Variants of a minibinder against an Eggerthellaceae toxin

The target was a toxin from Eggerthellaceae, or possibly one domain of it.

Target sequence: MHEVASRAGVARYLMLMKTYAGNWLEVAHRSQGPDKNYGFLRRYGLLLEDVRDILTSLVADDYSDGPCCDDKQLGRPDVWKFGKTVELEGEELELYIKTSFGYRADGMGCVCVSIHPCERPLSYPLKEGRS

Starting binder sequence: GYSLSEFLFHSFVITLLYILIKLTKQELKEAKEAGKSKAEIQYVEDLLKQLKREARHRLENYPNPASDELNAKLREAIQ

Backbone model:
Amino acid sequence: MHEVASRAGVARYLMLMKTYAGNWLEVAHRSQGPDKNYGFLRRYGLLLEDVRDILTSLVADDYSDGPCCDDKQLGRPDVWKFGKTVELEGEELELYIKTSFGYRADGMGCVCVSIHPCERPLSYPLKEGRS
Amino acid sequence: GYSLSEFLFHSFVITLLYILIKLTKQELKEAKEAGKSKAEIQYVEDLLKQLKREARHRLENYPNPASDELNAKLREAIQ
């Protein structure tokens, strides 16, 4: 059974993720099919610093799922999934966000695996009144 | 050697990991004393293992002689 992380566990992850994103941040490219991340960024004229601001704004209530072993790439860091509603060009967008830790020779950082409008409703299991 | 900003970043991460591990150890102790379920205790144990794994990765892959005291504290915390 897939367990929901505790609020404390999410908060600890977010502290590390935000710290790592301050060192370096990368938005993943999709090599196959539509590049939803960069398509979203280009559509709204978003820069990497805008992505960092969104990630830094995440709180435990934004948690949706994780940690999860992402895909079939063994040895990769776990991914954590969040949702965040933002206003862009007068439009409210619920974003699907996936993050993981990243490791380079110059230190630890954050990989934003996904950031684009959600295609399906997200659950927010730590949000007050969740039912 | 690291630049000043790299030194501060790594020192902050070491300090943060140390704090988070100590807090999680205390949470584990409190959960056991409160008689929490085996599943609840296992969750905290798994969180502690995850933090220790990140700390070991940091210690093994990003040595920083200018933060030897902080590295030693983190090594102690993950034992």

All structures and binding outcomes were computed, and none was measured.

(1) Incorporating E54M was predicted to reduce affinity sharply relative to the starting design, which remained the reference. Binder E54, on helix 2, had formed hydrogen bonds to target Y20 and Y103 and rested against target F101. The mutant could not be placed reliably on the target. Methionine has a similar reach but no carboxylate, which suggested that these tyrosines favored a hydrogen-bond acceptor over nonpolar bulk alone.

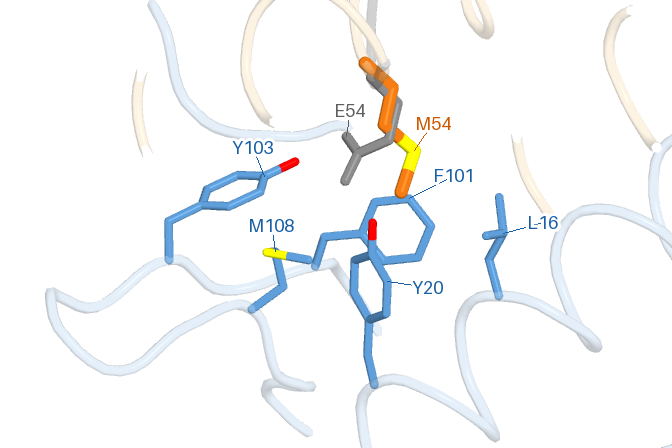
E54M laid onto the reference pose, with the old side chain gray, the new one orange and target L16, Y20, F101, Y103 and M108 blue. These views use one predicted model apiece and draw its polar contacts as dashes; a bond that most other predictions lack is treated as absent in the text.

(2) With L47D and E54D, the binder ranked far below the reference in predicted binding. On helix 2, L47 had lain against target G9, while E54 had reached target Y20 and Y103. No dependable pose emerged. Aspartate may have put charge into a close nonpolar contact at position 47, or fallen short of the tyrosines at position 54, but the effects could not be separated. Neither change was kept.

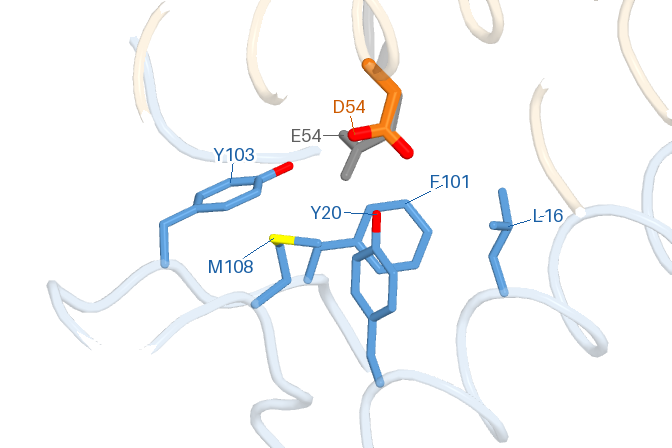
E54D laid onto the reference pose, near target Y20, F101 and Y103.

(3) Once H10T was made, the modelled interaction was severely undermined, and the change was dropped. Binder H10, on helix 1, had contacted target M108. The shorter, branched threonine may have covered that methionine poorly, but the mutant's position was uncertain, and this contact did not readily explain so large a loss.

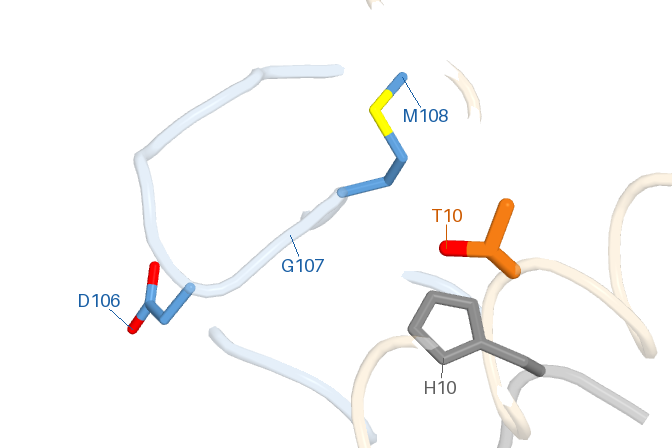
H10T beside target D106, G107 and M108.

(4) When D46N and R58E were introduced into helix 2, predicted binding improved greatly, and this mutant became the reference. Binder D46 had lacked a stable partner, whereas N46 hydrogen-bonded to target E3. Binder R58 had packed against target M108, which E58 only grazed. Elsewhere, binder A39 and Q42 gained contact with target E3, and binder L23 with target R12. Binder F9 and V13 lost contact with target M108, and F9 also with target T19. A neutral amide plausibly suited the acidic E3 better than another carboxylate did, although neither change was tested alone.

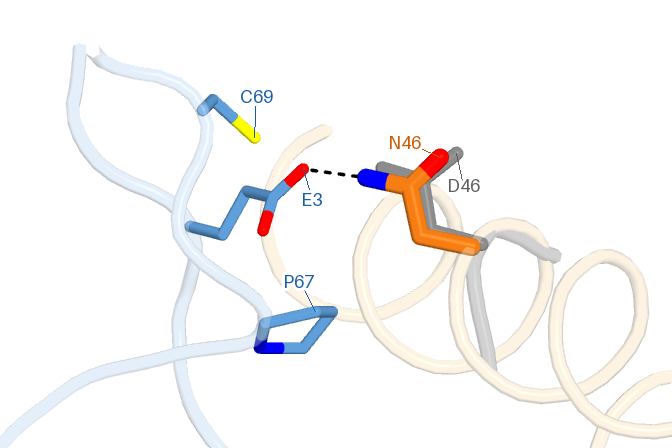
D46N near target E3, P67 and C69, with the earlier binder laid onto the mutant's pose.

(5) Incorporating L16V was expected to lower affinity substantially, so leucine was retained. Binder L16, on helix 1, had rested against the target's own L16, also in a helix. The mutant had no well-defined binding mode. Valine is shorter and less favorable in helices, and may have loosened this hydrophobic pairing.

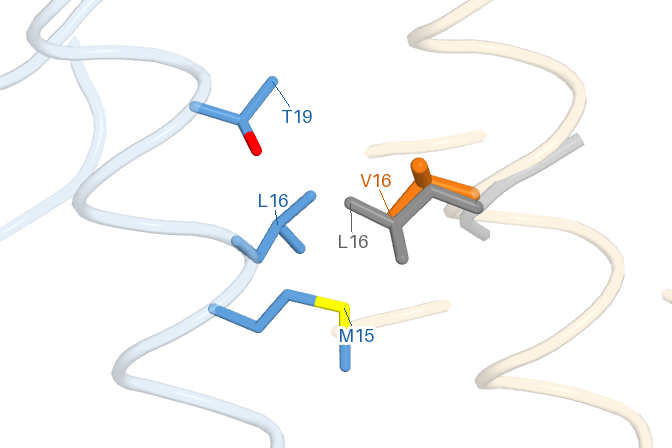
Binder L16V with target M15, L16 and T19.

(6) With E27M, predicted binding fell far below that of the reference, which was kept. Binder E27, on helix 1, had made a salt bridge to target R12 and a hydrogen bond to target S6. Although the mutant's contacts could not be assigned, an uncharged methionine was unlikely to replace either interaction.

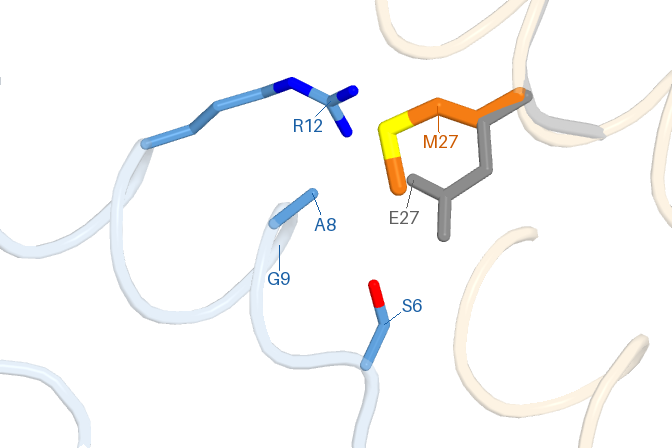
E27M laid onto the reference pose, near target S6, A8, G9 and R12.

(7) Once E40D and L47I were made on helix 2, the computed interaction was much weaker, and both were discarded. Binder E40 had contacted target V4, and binder L47 had fitted against target G9 and W80. The mutant gave no trustworthy complex. Either the shorter reach of aspartate or the branching of isoleucine close to the backbone could have disturbed the fit.

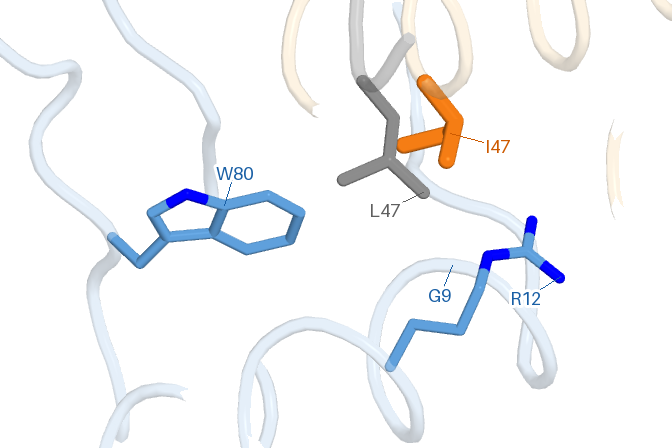
L47I with target G9, R12 and W80.

(8) When L20R was introduced, predicted binding weakened markedly, and the reference stood. Binder L20, on helix 1, had lain along target R12, whose side chain offers a nonpolar stem as well as a charged tip. The mutant's placement was unresolved, but a second arginine there would probably have set positive charges against each other.

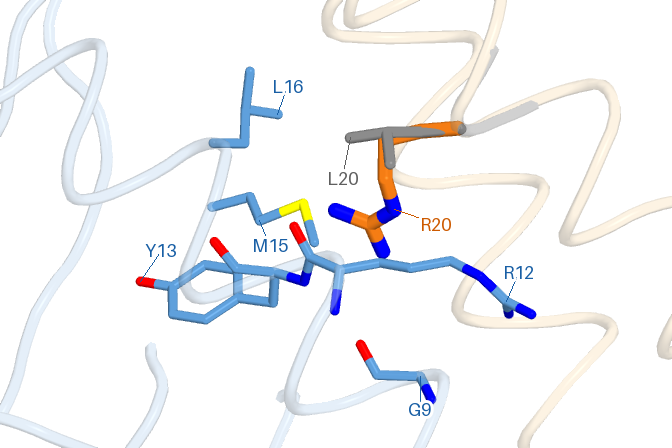
L20R laid onto the reference pose, near target G9, R12, Y13, M15 and L16.

(9) Incorporating L16F was predicted to cause a large drop in affinity, and the change was not kept. It replaced the helix 1 leucine that met target L16, and no reliable pose remained. The rigid ring may have crowded the target helix. Together with L16V, this suggested that side-chain size and shape mattered here beyond hydrophobicity.

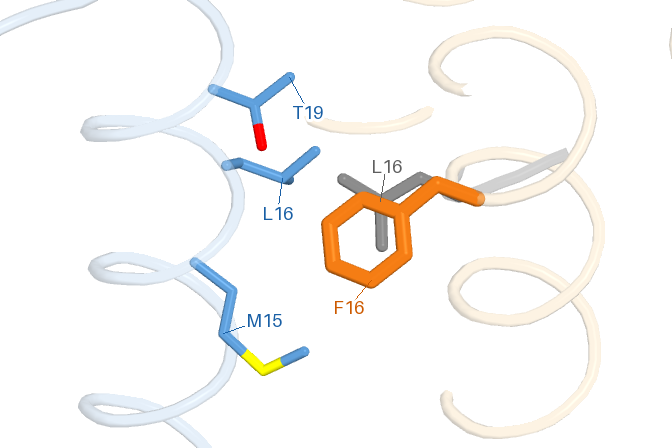
Binder L16F with target M15, L16 and T19.

(10) With F9Y and R53H, the mutant ranked far beneath the reference as a predicted binder and was set aside. Binder F9, on helix 1, had touched target N23, while binder R53, on helix 2, had formed a salt bridge with target D78. The changes added a hydroxyl to the first site and largely removed the charge from the second. Without a credible pose or separate mutants, the loss could not be assigned to either.

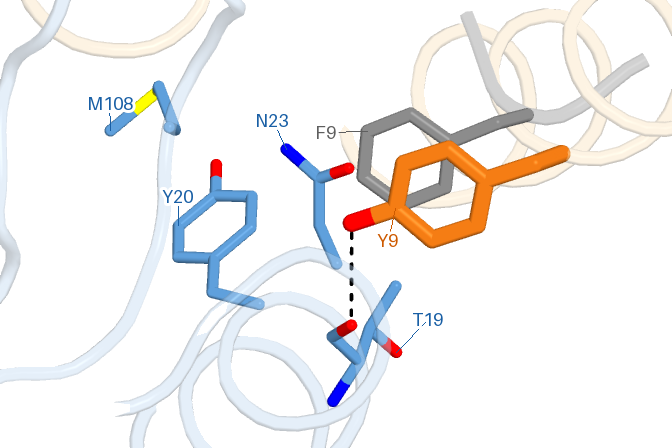
F9Y with target T19, Y20, N23 and M108.

(11) Once Y62T was made, the modelled interaction was greatly weakened, so tyrosine stayed. From a binder loop, Y62 had hydrogen-bonded to the backbone of target R104 and lain against target R104, A105 and G107. T62 made no lasting contact. Binder F9 regained target T19, but binder A39 lost target E3, and binder Y43 lost target E3 and V4. Threonine retained a hydroxyl yet apparently lacked the reach and surface of the aromatic ring.

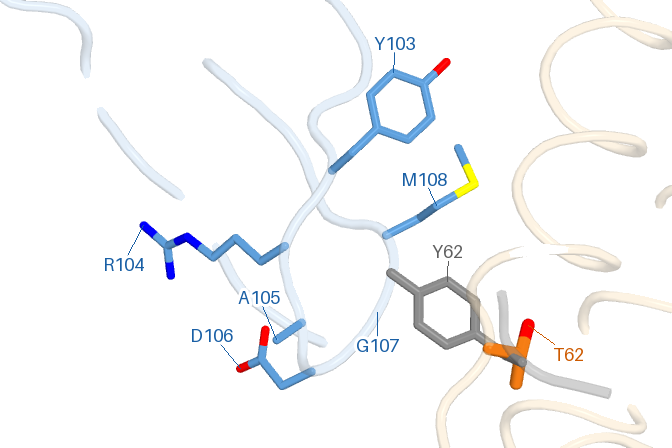
Y62T beside the target segment from Y103 to M108.

(12) When T24A was introduced, computed binding declined steeply, and the reference was unchanged. Binder T24, on helix 1, had formed a hydrogen bond to target R12, which an alanine side chain cannot do. The mutant could not be positioned with confidence. Like E27M, it suggested that polar partners for R12 were important.

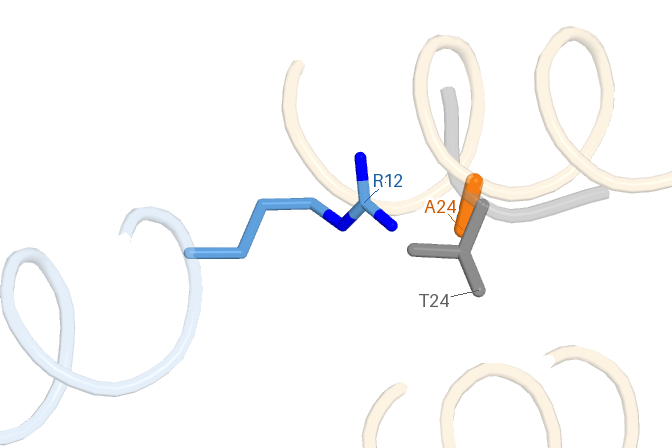
T24A next to target R12.

(13) Incorporating E58I was predicted to boost affinity, and this mutant, still carrying D46N, became the reference. Where binder E58 had only brushed target M108, I58 packed against it from helix 2. Binder F9 also recovered its contact with M108, and binder E54 gained packing and a hydrogen bond with target Y20. Binder A39 and Q42 lost contact with target E3, and binder Y43 lost a hydrogen bond to the backbone of target G66. A nonpolar side chain probably suited the methionine better than a carboxylate did.

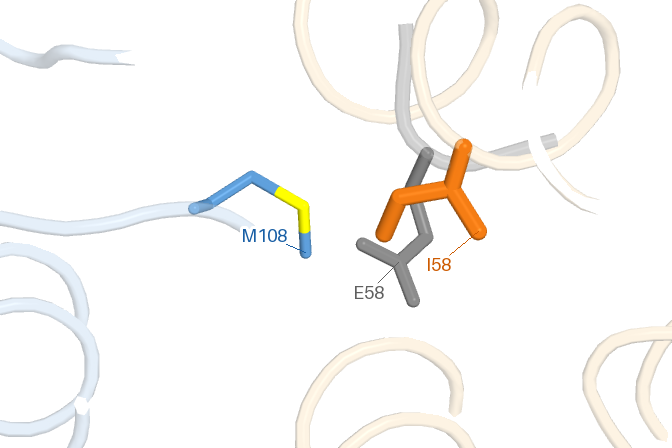
E58I next to target M108.

(14) With Y43F, the binder ranked above the reference in predicted binding and replaced it. On helix 2, Y43 had nestled among target V4, A5, S6, P67 and W80, with a hydrogen bond to the backbone of target V10. F43 gave up that bond, kept the packing and added target G9. Binder A39 gained contact with target E3 and a main-chain hydrogen bond to target V4, although binder E6 came near the similarly charged target D106. The ring may have settled more favorably without a hydroxyl to accommodate.

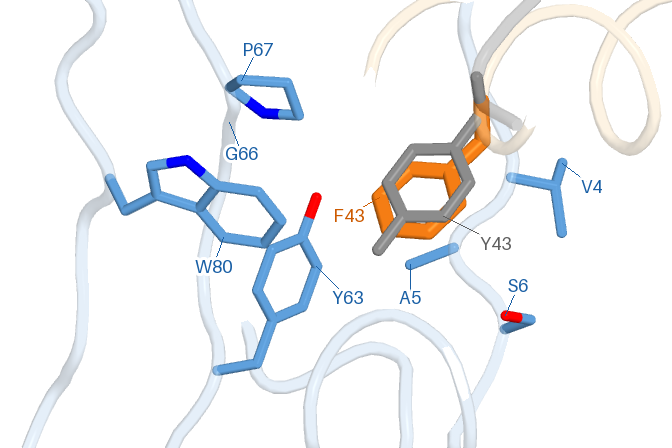
Y43F among target V4, A5, S6, P67 and W80.

(15) Once H57Y was made, the predicted interaction stayed about as strong as in the reference, and the change was not adopted. Both histidine and tyrosine at this helix 2 position leaned against target Y103, so either flat ring appeared adequate.

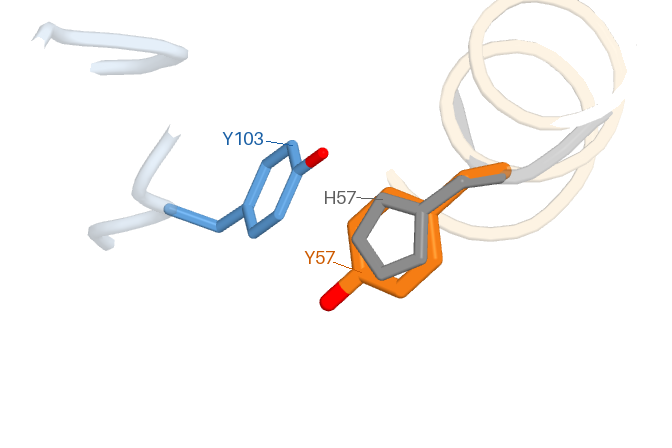
H57Y next to target Y103.

(16) When R53Q was introduced, predicted binding was essentially unchanged, and arginine was retained. The salt bridge from helix 2 to target D78 disappeared, and Q53 found no consistent partner, while binder N46 gained packing against target E3. The bridge therefore seemed dispensable, as surface ion pairs competing with water often are. This cast suspicion on F9Y in mutant 10, without excluding a penalty specific to histidine at position 53.

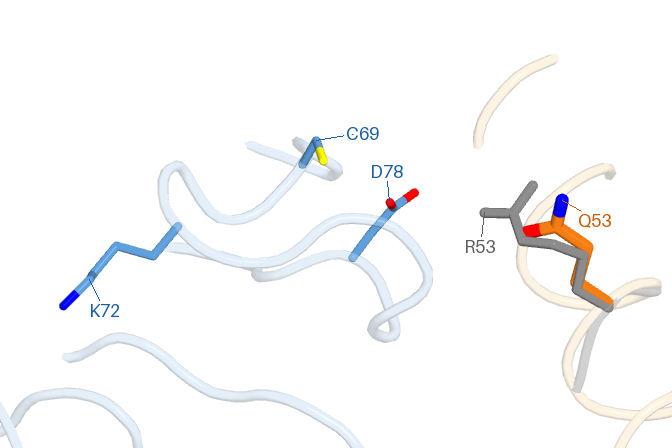
R53Q with target C69, K72 and D78.

The best design was mutant 14, which differed from the start by Y43F, D46N and R58I. Its interface was modelled with confidence, and it was predicted to bind far better than the starting design.

Final binder sequence: GYSLSEFLFHSFVITLLYILIKLTKQELKEAKEAGKSKAEIQFVENLLKQLKREARHILENYPNPASDELNAKLREAIQ

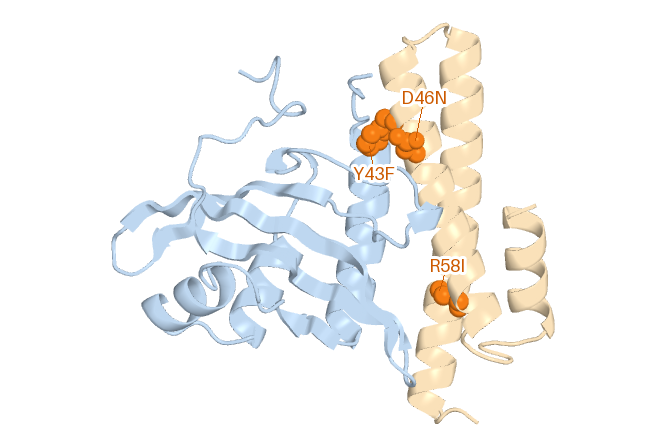
The final complex, with the target pale blue, the binder pale orange and the side chains that differ from the start as orange spheres.

On binder helix 1, the predictions favored L16 against target L16, with neither valine nor phenylalanine tolerated, and histidine over threonine at position 10. Around target R12, they favored a nonpolar binder L20, a hydrogen-bonding T24 and an acidic E27. On helix 2, they favored phenylalanine at position 43 among target V4, P67 and W80, glutamate at 54 toward target Y20 and Y103, and hydrophobic isoleucine at 58 against target M108. A neutral amide at 46, facing target E3, was supported only as part of a double change. In the binder loop, the long aromatic Y62 was preferred for reaching the backbone of target R104.

Binder positions 53 and 57 appeared more permissive, accepting glutamine and tyrosine respectively, while both double mutants that replaced L47 were disfavored. Overall, the predictions argued against putting positive charge beside target R12, removing the polar partners of target R12, Y20 and Y103, or resizing closely fitted side chains such as binder L16 and Y62.